Student: The target is a CII phage-related protein from Idiomarina loihiensis, possibly just one domain of it: MLRDIDIRQSLIEHLTTRFKSEYKLVEELSISDKRARADVVVLAKSLFNYEIKSDVDSLSRFTTQMFFYDRVFERNFIVTTDKHLAKAIELLPSHWGLLSASPNRQGSVKIKTIKAAKMSPHWEPATALFTLWKSELIDIYEELKLTGPTKSLSREQLIEEISTSSKRGLKQSFKKALTTRDFTSSLRK

The starting design is a 66-residue minibinder: MEFKKDGFKFIVDDDSDDPDVREIFLEAAENLKELIKNIKNKKDRKLLLKYLGFEKEDGLWYYYIR

Here is the predicted structure of the unmutated complex.
Amino acid sequence: MLRDIDIRQSLIEHLTTRFKSEYKLVEELSISDKRARADVVVLAKSLFNYEIKSDVDSLSRFTTQMFFYDRVFERNFIVTTDKHLAKAIELLPSHWGLLSASPNRQGSVKIKTIKAAKMSPHWEPATALFTLWKSELIDIYEELKLTGPTKSLSREQLIEEISTSSKRGLKQSFKKALTTRDFTSSLRK
Amino acid sequence: MEFKKDGFKFIVDDDSDDPDVREIFLEAAENLKELIKNIKNKKDRKLLLKYLGFEKEDGLWYYYIR
């Protein structure tokens, strides 16, 4: 029986050996005002998300989780076991990737890339920006050359104005804010 | 990347400038090579390639990173 911790340890080892560019690995990242919490995220040139579904997990919440992940992250993966593999294949949108986790002969976990993730077609500022702190939203507001009184705007007002601005480069500003954030307790390189 | 077996050929066309994305796609393609070596049913091969996101053009299967 494979549990989250068993899969997670091997997944992180797999990811740290595979990423060649500069990246940050973050565990348990809350997104969209805590409406979802991503298991393992790699912040690099692209935003990668890896959702773990172990032998003891159900897939009942996965559709709801995918809704939020698709609106925030660029490349989303399920990392799951033989128990869930057939159902995961059935549920996954075509752009989601799939990693398999299986026990090897020595009792550790082997991670194998079955399907690579394509770019999410659903990135959405009105959902993604609720992941950011107010200070990060102020930085984006100024970077996009919006001219309101940032100190008097609430976090929600900043998100509304940024979301409706139709400014080019908003997604790139979002990614810059998130990748620049200090995750000292969760940072891996 | 190209793979050929029993008159079957597929190509992974990695046009991404992101090396991490390219590496993930190459890993998936390498694992596909191992899987497809043992699948003789042409319909099953076709279903697997479609699942993995390949597109058929002019008798060849292409995988675009997008």

How does it sit?

Tutor: Every structure and outcome here comes from computer prediction, not experiment. The binder's first helix lays V21, I24 and F25 on a patch formed by target F48, F77 and A116. Binder D17 and E27 form salt bridges with target K45 and R18. From the second helix, Y51 meets target I89 and L52 meets target K115, while binder R66 pairs its backbone with target M119.

Student: What does E23->Q/E27->D do? E23 grazes target R18, and E27 bonds to target R18 and T113.

Tutor: This variant is predicted to bind much more tightly and becomes the parent sequence. Q23 rests against target K20, and the shorter D27 keeps the salt bridge but gives up its hydrogen bond to T113. The helix may seat better, though neither substitution can be credited alone.

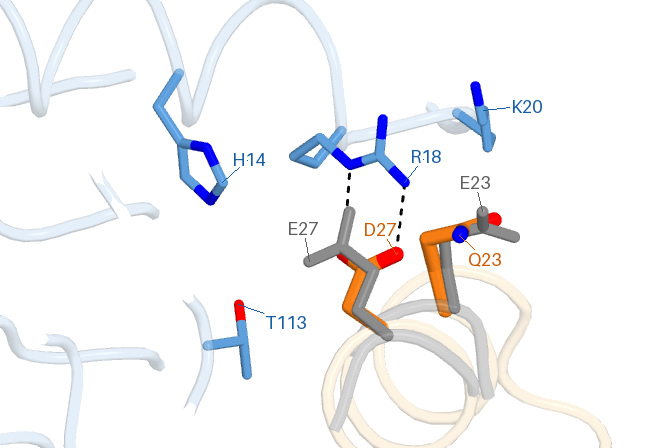
E23->Q/E27->D near target R18, K20 and T113, with old side chains gray, new ones orange and target residues blue. In every panel, a dashed line is a polar contact in that particular model; some don't hold up in repeat predictions, and the text doesn't count them.

Student: And I11->K/Y51->F/R66->D? I11 has no lasting contact, Y51 lies on target I89 and K115, and R66 is near target K118.

Tutor: It scores above the parent sequence and replaces it. F51 also reaches target L98, D66 forms a salt bridge with target R75, and K11 stays clear. Plausibly, a ring without a hydroxyl suits the greasy patch, and an acid suits the positive neighbors.

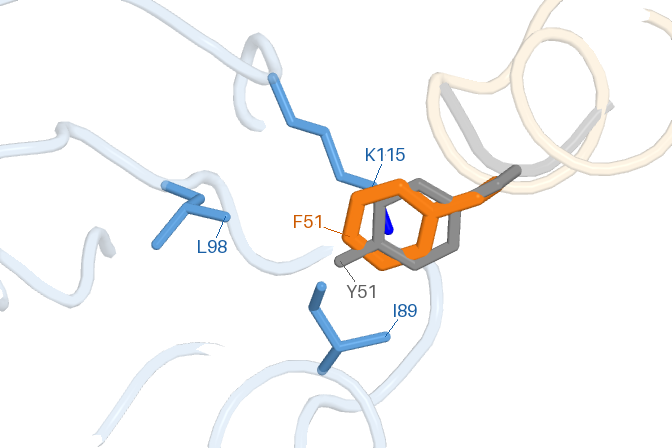
Y51->F beside target I89, L98 and K115.

Student: What about Q23->F/Y63->I/D66->N? The old residues bond to target K20, the A116 backbone and R75, respectively.

Tutor: That is expected to hurt badly, so the parent sequence stays. No reliable pose emerges, leaving the new contacts unknown. Removing two hydrogen-bonding side chains and a charge together may be too much.

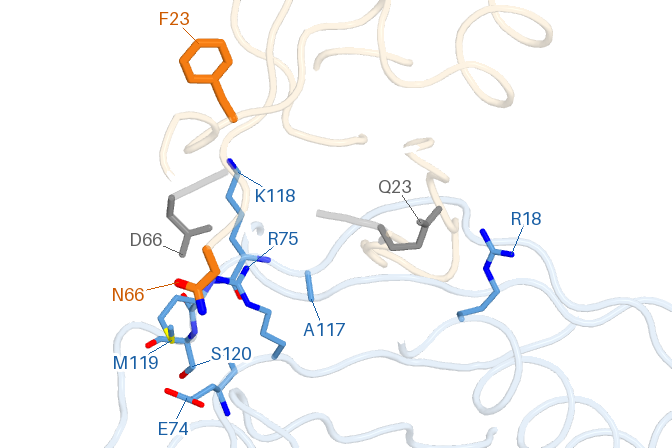
Q23->F and D66->N overlaid on the parent's pose, near target R18, R75, K118 and M119.

Student: In A29->I/L48->F, neither old residue holds on to the target. What happens?

Tutor: The pair is computed to be favorable and is carried forward. The new residues make no steady contact either, but binder F51 now reaches target L92, and N31 regains a hydrogen bond to the target T113 backbone. Larger hydrophobic side chains might adjust the binder's own packing.

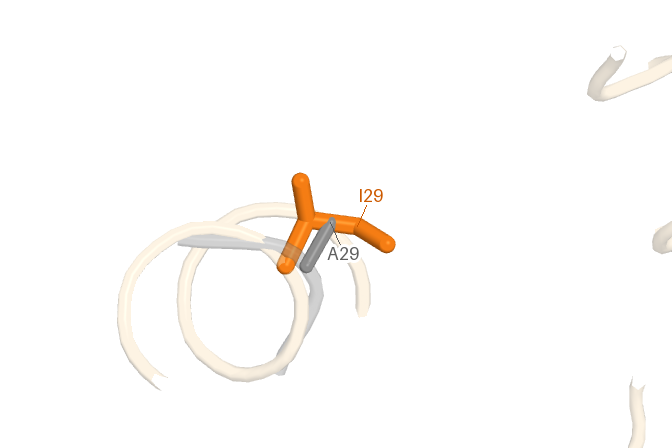
A29->I, with no target residue close enough to draw.

Student: How does D20->E/V21->F/Y63->E fare? D20 bonds to target K20 and S21, V21 sits on target F48 and R75, and Y63 leans on target K118.

Tutor: It falls far below the parent sequence by the score and is dropped. The model cannot place it with confidence. Longer side chains at 20 and 21 may crowd a close fit, but the loss of Y63 could also matter.

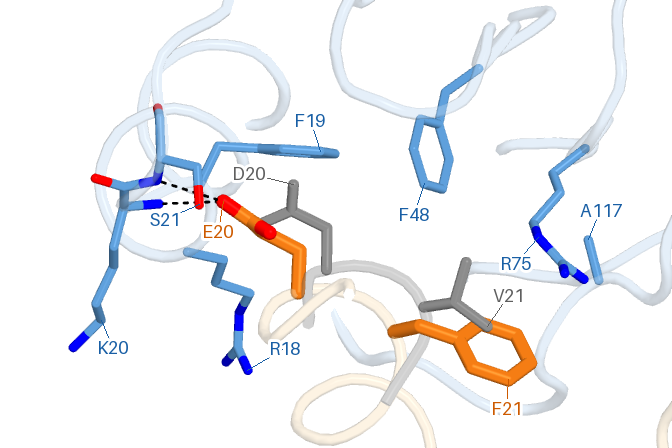
D20->E and V21->F by target F19, K20, S21, F48 and R75.

Student: Take F25->L/A28->D. F25 rests on target A116, and A28 only skims target T113, I114 and A116.

Tutor: Weaker binding is predicted, so it is not kept. D28 gains a hydrogen bond to the A116 backbone, but L25 hardly reaches that residue. Binder F51, L52 and D66 each lose an interaction, suggesting a shifted fit.

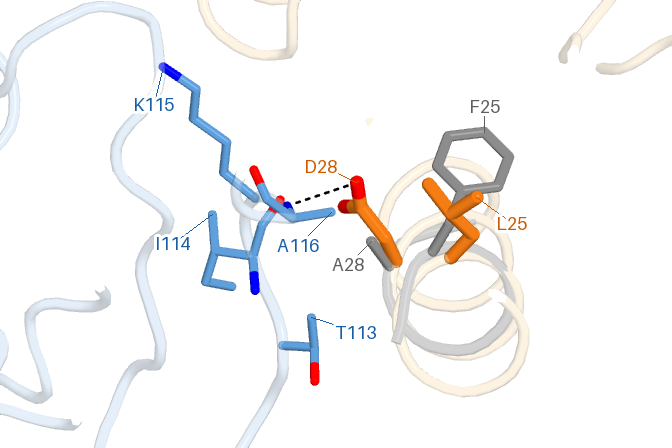
F25->L and A28->D along target T113, I114, K115 and A116.

Student: And A28->N/D66->Q? A28 lightly touches that same strand, while D66 holds target R75 and M119.

Tutor: This is computed to be strongly unfavorable, and the parent sequence stands. N28 bonds to the backbone of target I114 and A116, but Q66 loses the salt bridge and the M119 bond. New hydrogen bonds apparently do not offset those losses and weakened packing by the binder's second helix.

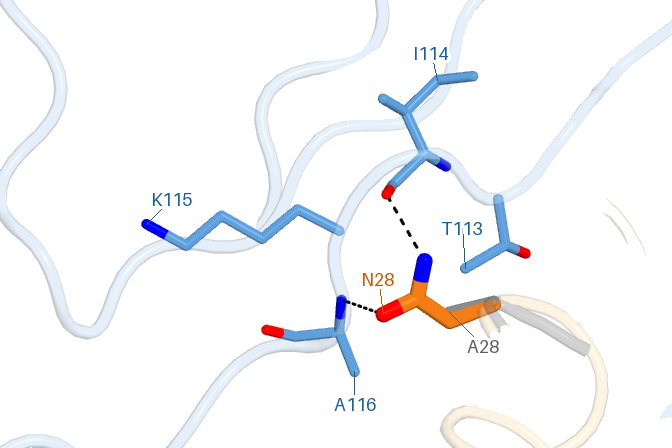
A28->N against target I114, K115 and A116.

Student: What of D20->E/F25->Y/F51->A? D20 grips target F19, K20 and S21, F25 meets target A116, and F51 covers target I89, L92, L98 and K115.

Tutor: It is far inferior by the score and is set aside. E20 keeps backbone bonds but loses target F48, Y25 still meets A116, and A51 has no lasting contact. Uncovering the hydrophobic patch is a likely cost, though it is not isolated.

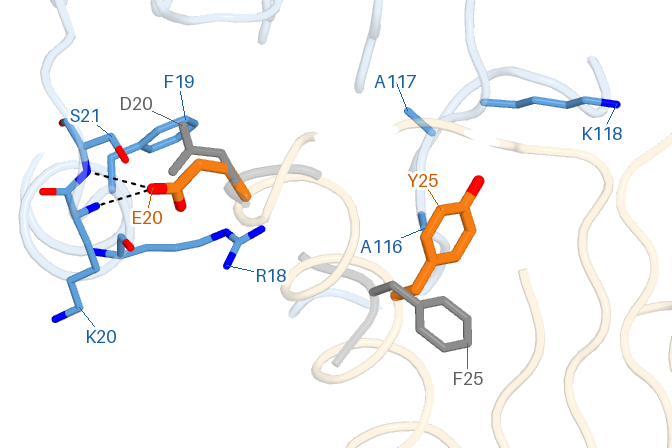
D20->E and F25->Y near target F19, K20, S21 and A116.

Student: D27->E/A28->L alters the partner of target R18 and the alanine skimming target A116. What is the result?

Tutor: It is predicted to bind far more weakly and is discarded. E27 keeps the salt bridge and bonds to target T113, while L28 makes only glancing contact. Binder V21, F25 and F51 each lose a hydrophobic partner, so the added bulk may displace the helices.

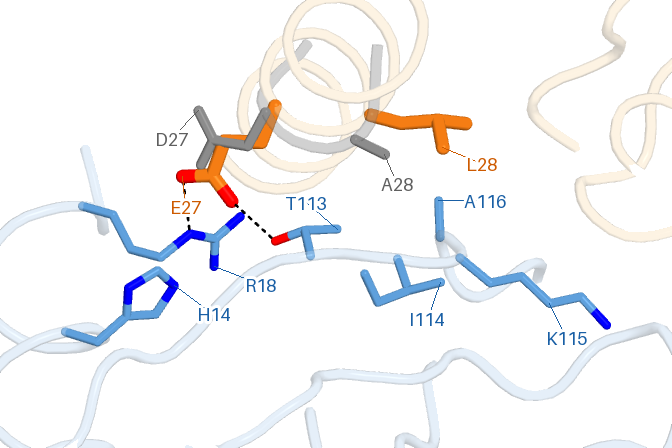
D27->E and A28->L by target R18, T113 and A116.

Student: What about K5->V/D44->K? Neither old residue has a steady target contact.

Tutor: This variant is superior by the score and becomes the parent sequence. Both positions remain off the interface, while binder E34 gains a salt bridge with target K112. Valine generally suits a strand like the one holding position 5, but the contacts do not explain how the gain arises.

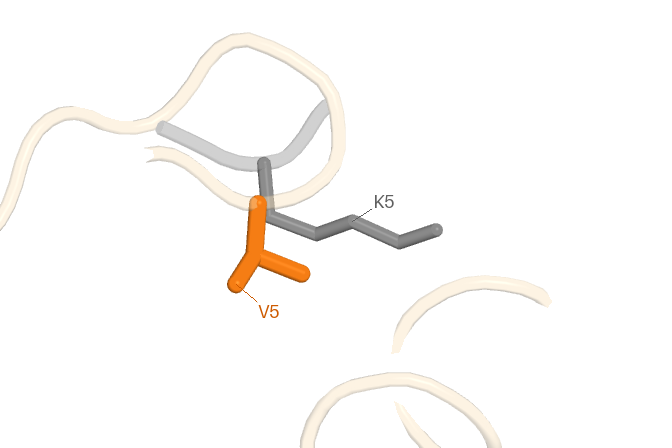
K5->V, with no target residue within drawing range.

Student: And D20->V/L52->D? D20 bonds to target K20 and S21, and L52 lies against target I114 and K115.

Tutor: It is expected to hurt greatly, so nothing is carried forward. V20 touches target R18 and F19 but loses the hydrogen bonds, and D52 just brushes I114. A polar anchor and a nonpolar contact disappear together, and either could be responsible.

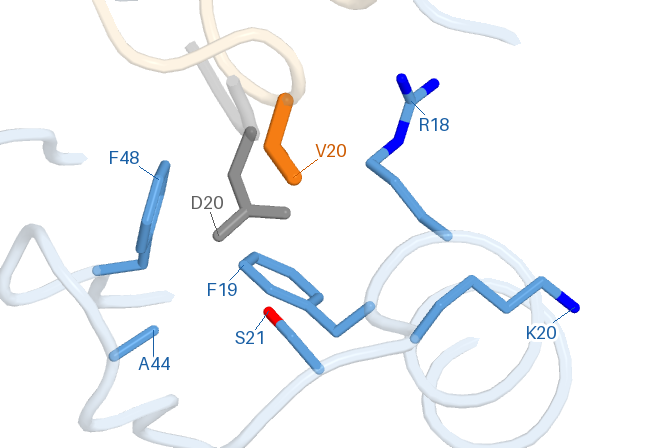
D20->V among target R18, F19, K20 and S21.

Student: How about E30->K/L52->V? E30 stays off the target, and L52 has those same two partners.

Tutor: The score is essentially unchanged, and the parent sequence remains. K30 makes no steady contact, and V52 only grazes target I114 and K115. Close packing by leucine appears dispensable here.

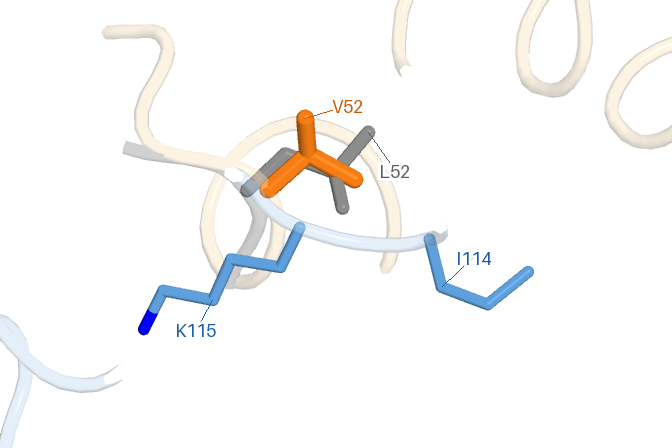
L52->V beside target I114 and K115.

Student: What does F10->L/K50->R/L52->V give? Of the old residues, only L52 steadily touches the target.

Tutor: It scores about level with the parent sequence, which stays. L10 and R50 remain clear, and V52 again makes slight contact. Binder F48 now meets target I114, perhaps compensating, while binder F25 loses target A116.

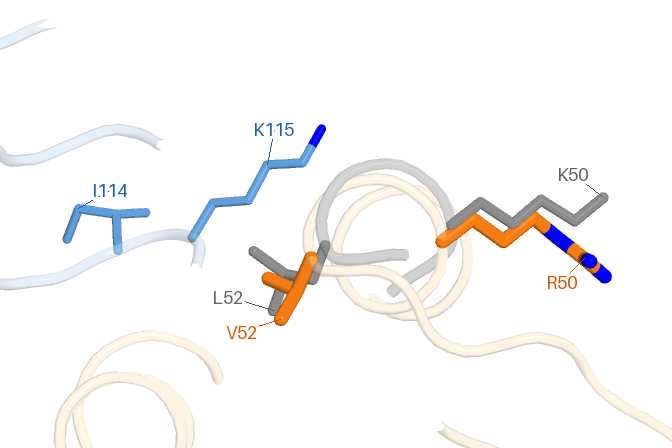
L52->V and K50->R, with target I114 and K115.

Student: And L47->K/Y63->I? L47 has no target partner, while Y63 leans on target K118.

Tutor: The pair is computed to be unfavorable and is not adopted. K47 finds no partner, I63 scarcely reaches K118, and binder N31 and E34 lose target K112. A flat ring may support the lysine's long chain better, although K47 could also disturb the binder.

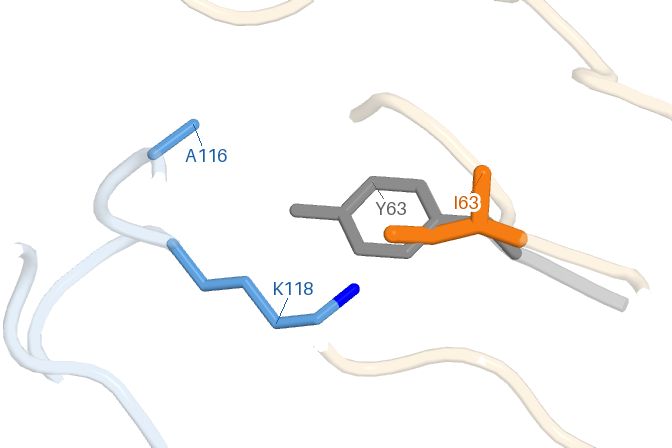
Y63->I near target A116 and K118.

Student: What happens with V21->Q/A28->Y? V21 sits on target F48 and R75, and A28 is at the edge of the T113 to A116 stretch.

Tutor: It scores below the parent sequence and is dropped. Both new residues bond to the target backbone, and Y28 lies along the strand. However, Q21 leaves target F48, binder I24 leaves target A116, and F51 loses its bond to target K115. The new contacts seem to come at the expense of established ones.

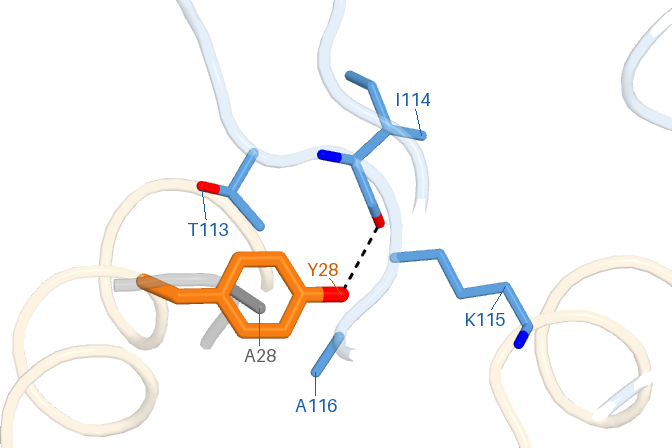
A28->Y alongside target T113, I114 and A116.

Student: And D18->G/L35->M? D18 touches target K45 and bonds to S46, while L35 rests on target I114.

Tutor: The prediction is weaker binding, so the parent sequence holds. G18 makes no stable contact, and M35 hardly touches I114. Glycine removes the bonding side chain and may also loosen the loop.

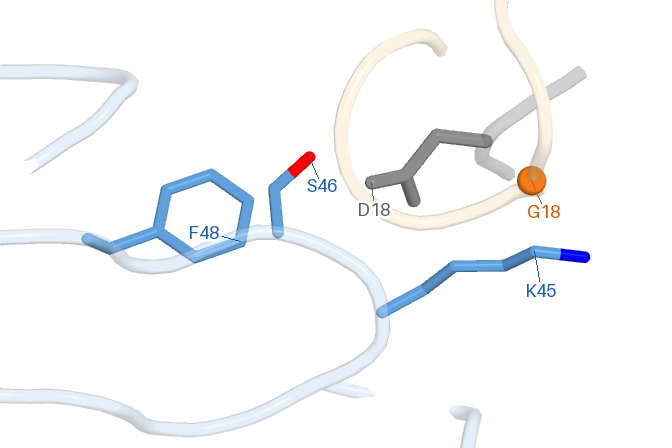
D18->G near target K45, S46 and F48.

Student: What about I24->E/Y63->I? I24 nestles among target F48, F77 and A116, and Y63 meets target K118.

Tutor: It is inferior by the score and is not kept. E24 retains only F77, and binder positions 63, 64 and 66 all lose interactions with K118. A charge is probably ill suited to that nonpolar patch, though Y63->I may share the cost.

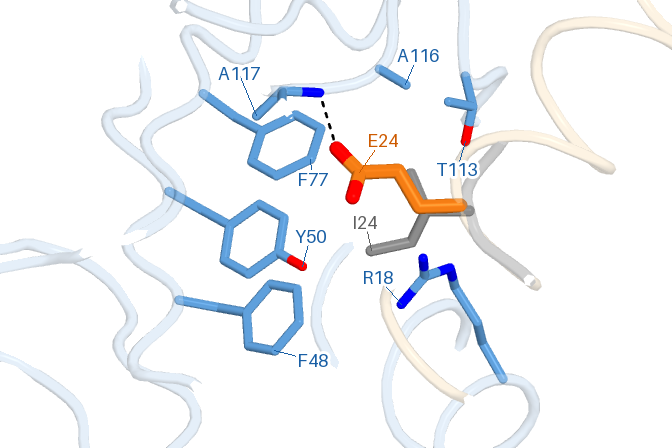
I24->E facing target F48, F77 and A116.

Student: Which design is best overall?

Tutor: The one carrying K5->V/I11->K/E23->Q/E27->D/A29->I/D44->K/L48->F/Y51->F/R66->D. It has a confident modelled interface and is predicted to bind much more tightly than the start. Its sequence is: MEFKVDGFKFKVDDDSDDPDVRQIFLDAIENLKELIKNIKNKKKRKLFLKFLGFEKEDGLWYYYID

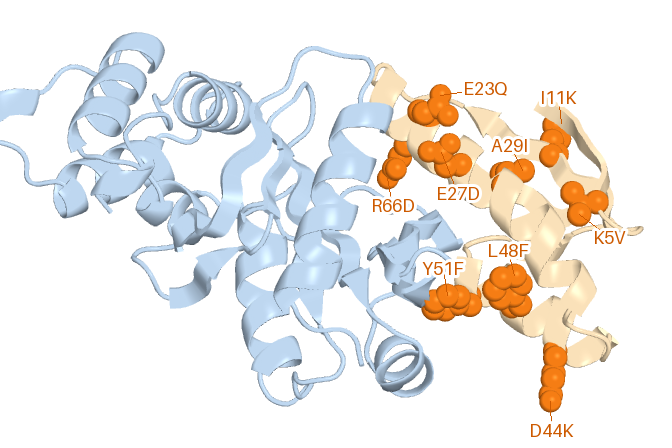
The final complex, with the target pale blue, the binder pale orange and side chains that differ from the start as orange spheres.

Student: So what does this target want from a binder?

Tutor: Substitutions always come in groups here, so single positions are inferences. The predictions favor nonpolar binder residues V21, I24 and F25 over target F48, F77 and A116, and F51 on target I89, L92 and L98. Around these they favor short acids: D17 and D18 at target K45 and S46, D20 at target K20 and S21, D27 at target R18, and D66 at target R75. Binder Q23 suits target K20, and Y63 suits target K118. Position 52 tolerates leucine or valine, and changes away from the interface can help too.

They argue against enlarging A28, replacing D20 or Y63, neutralizing D66, shrinking F51, or making 21 and 24 polar. An extra hydrogen bond seems a poor trade when it disturbs the hydrophobic packing.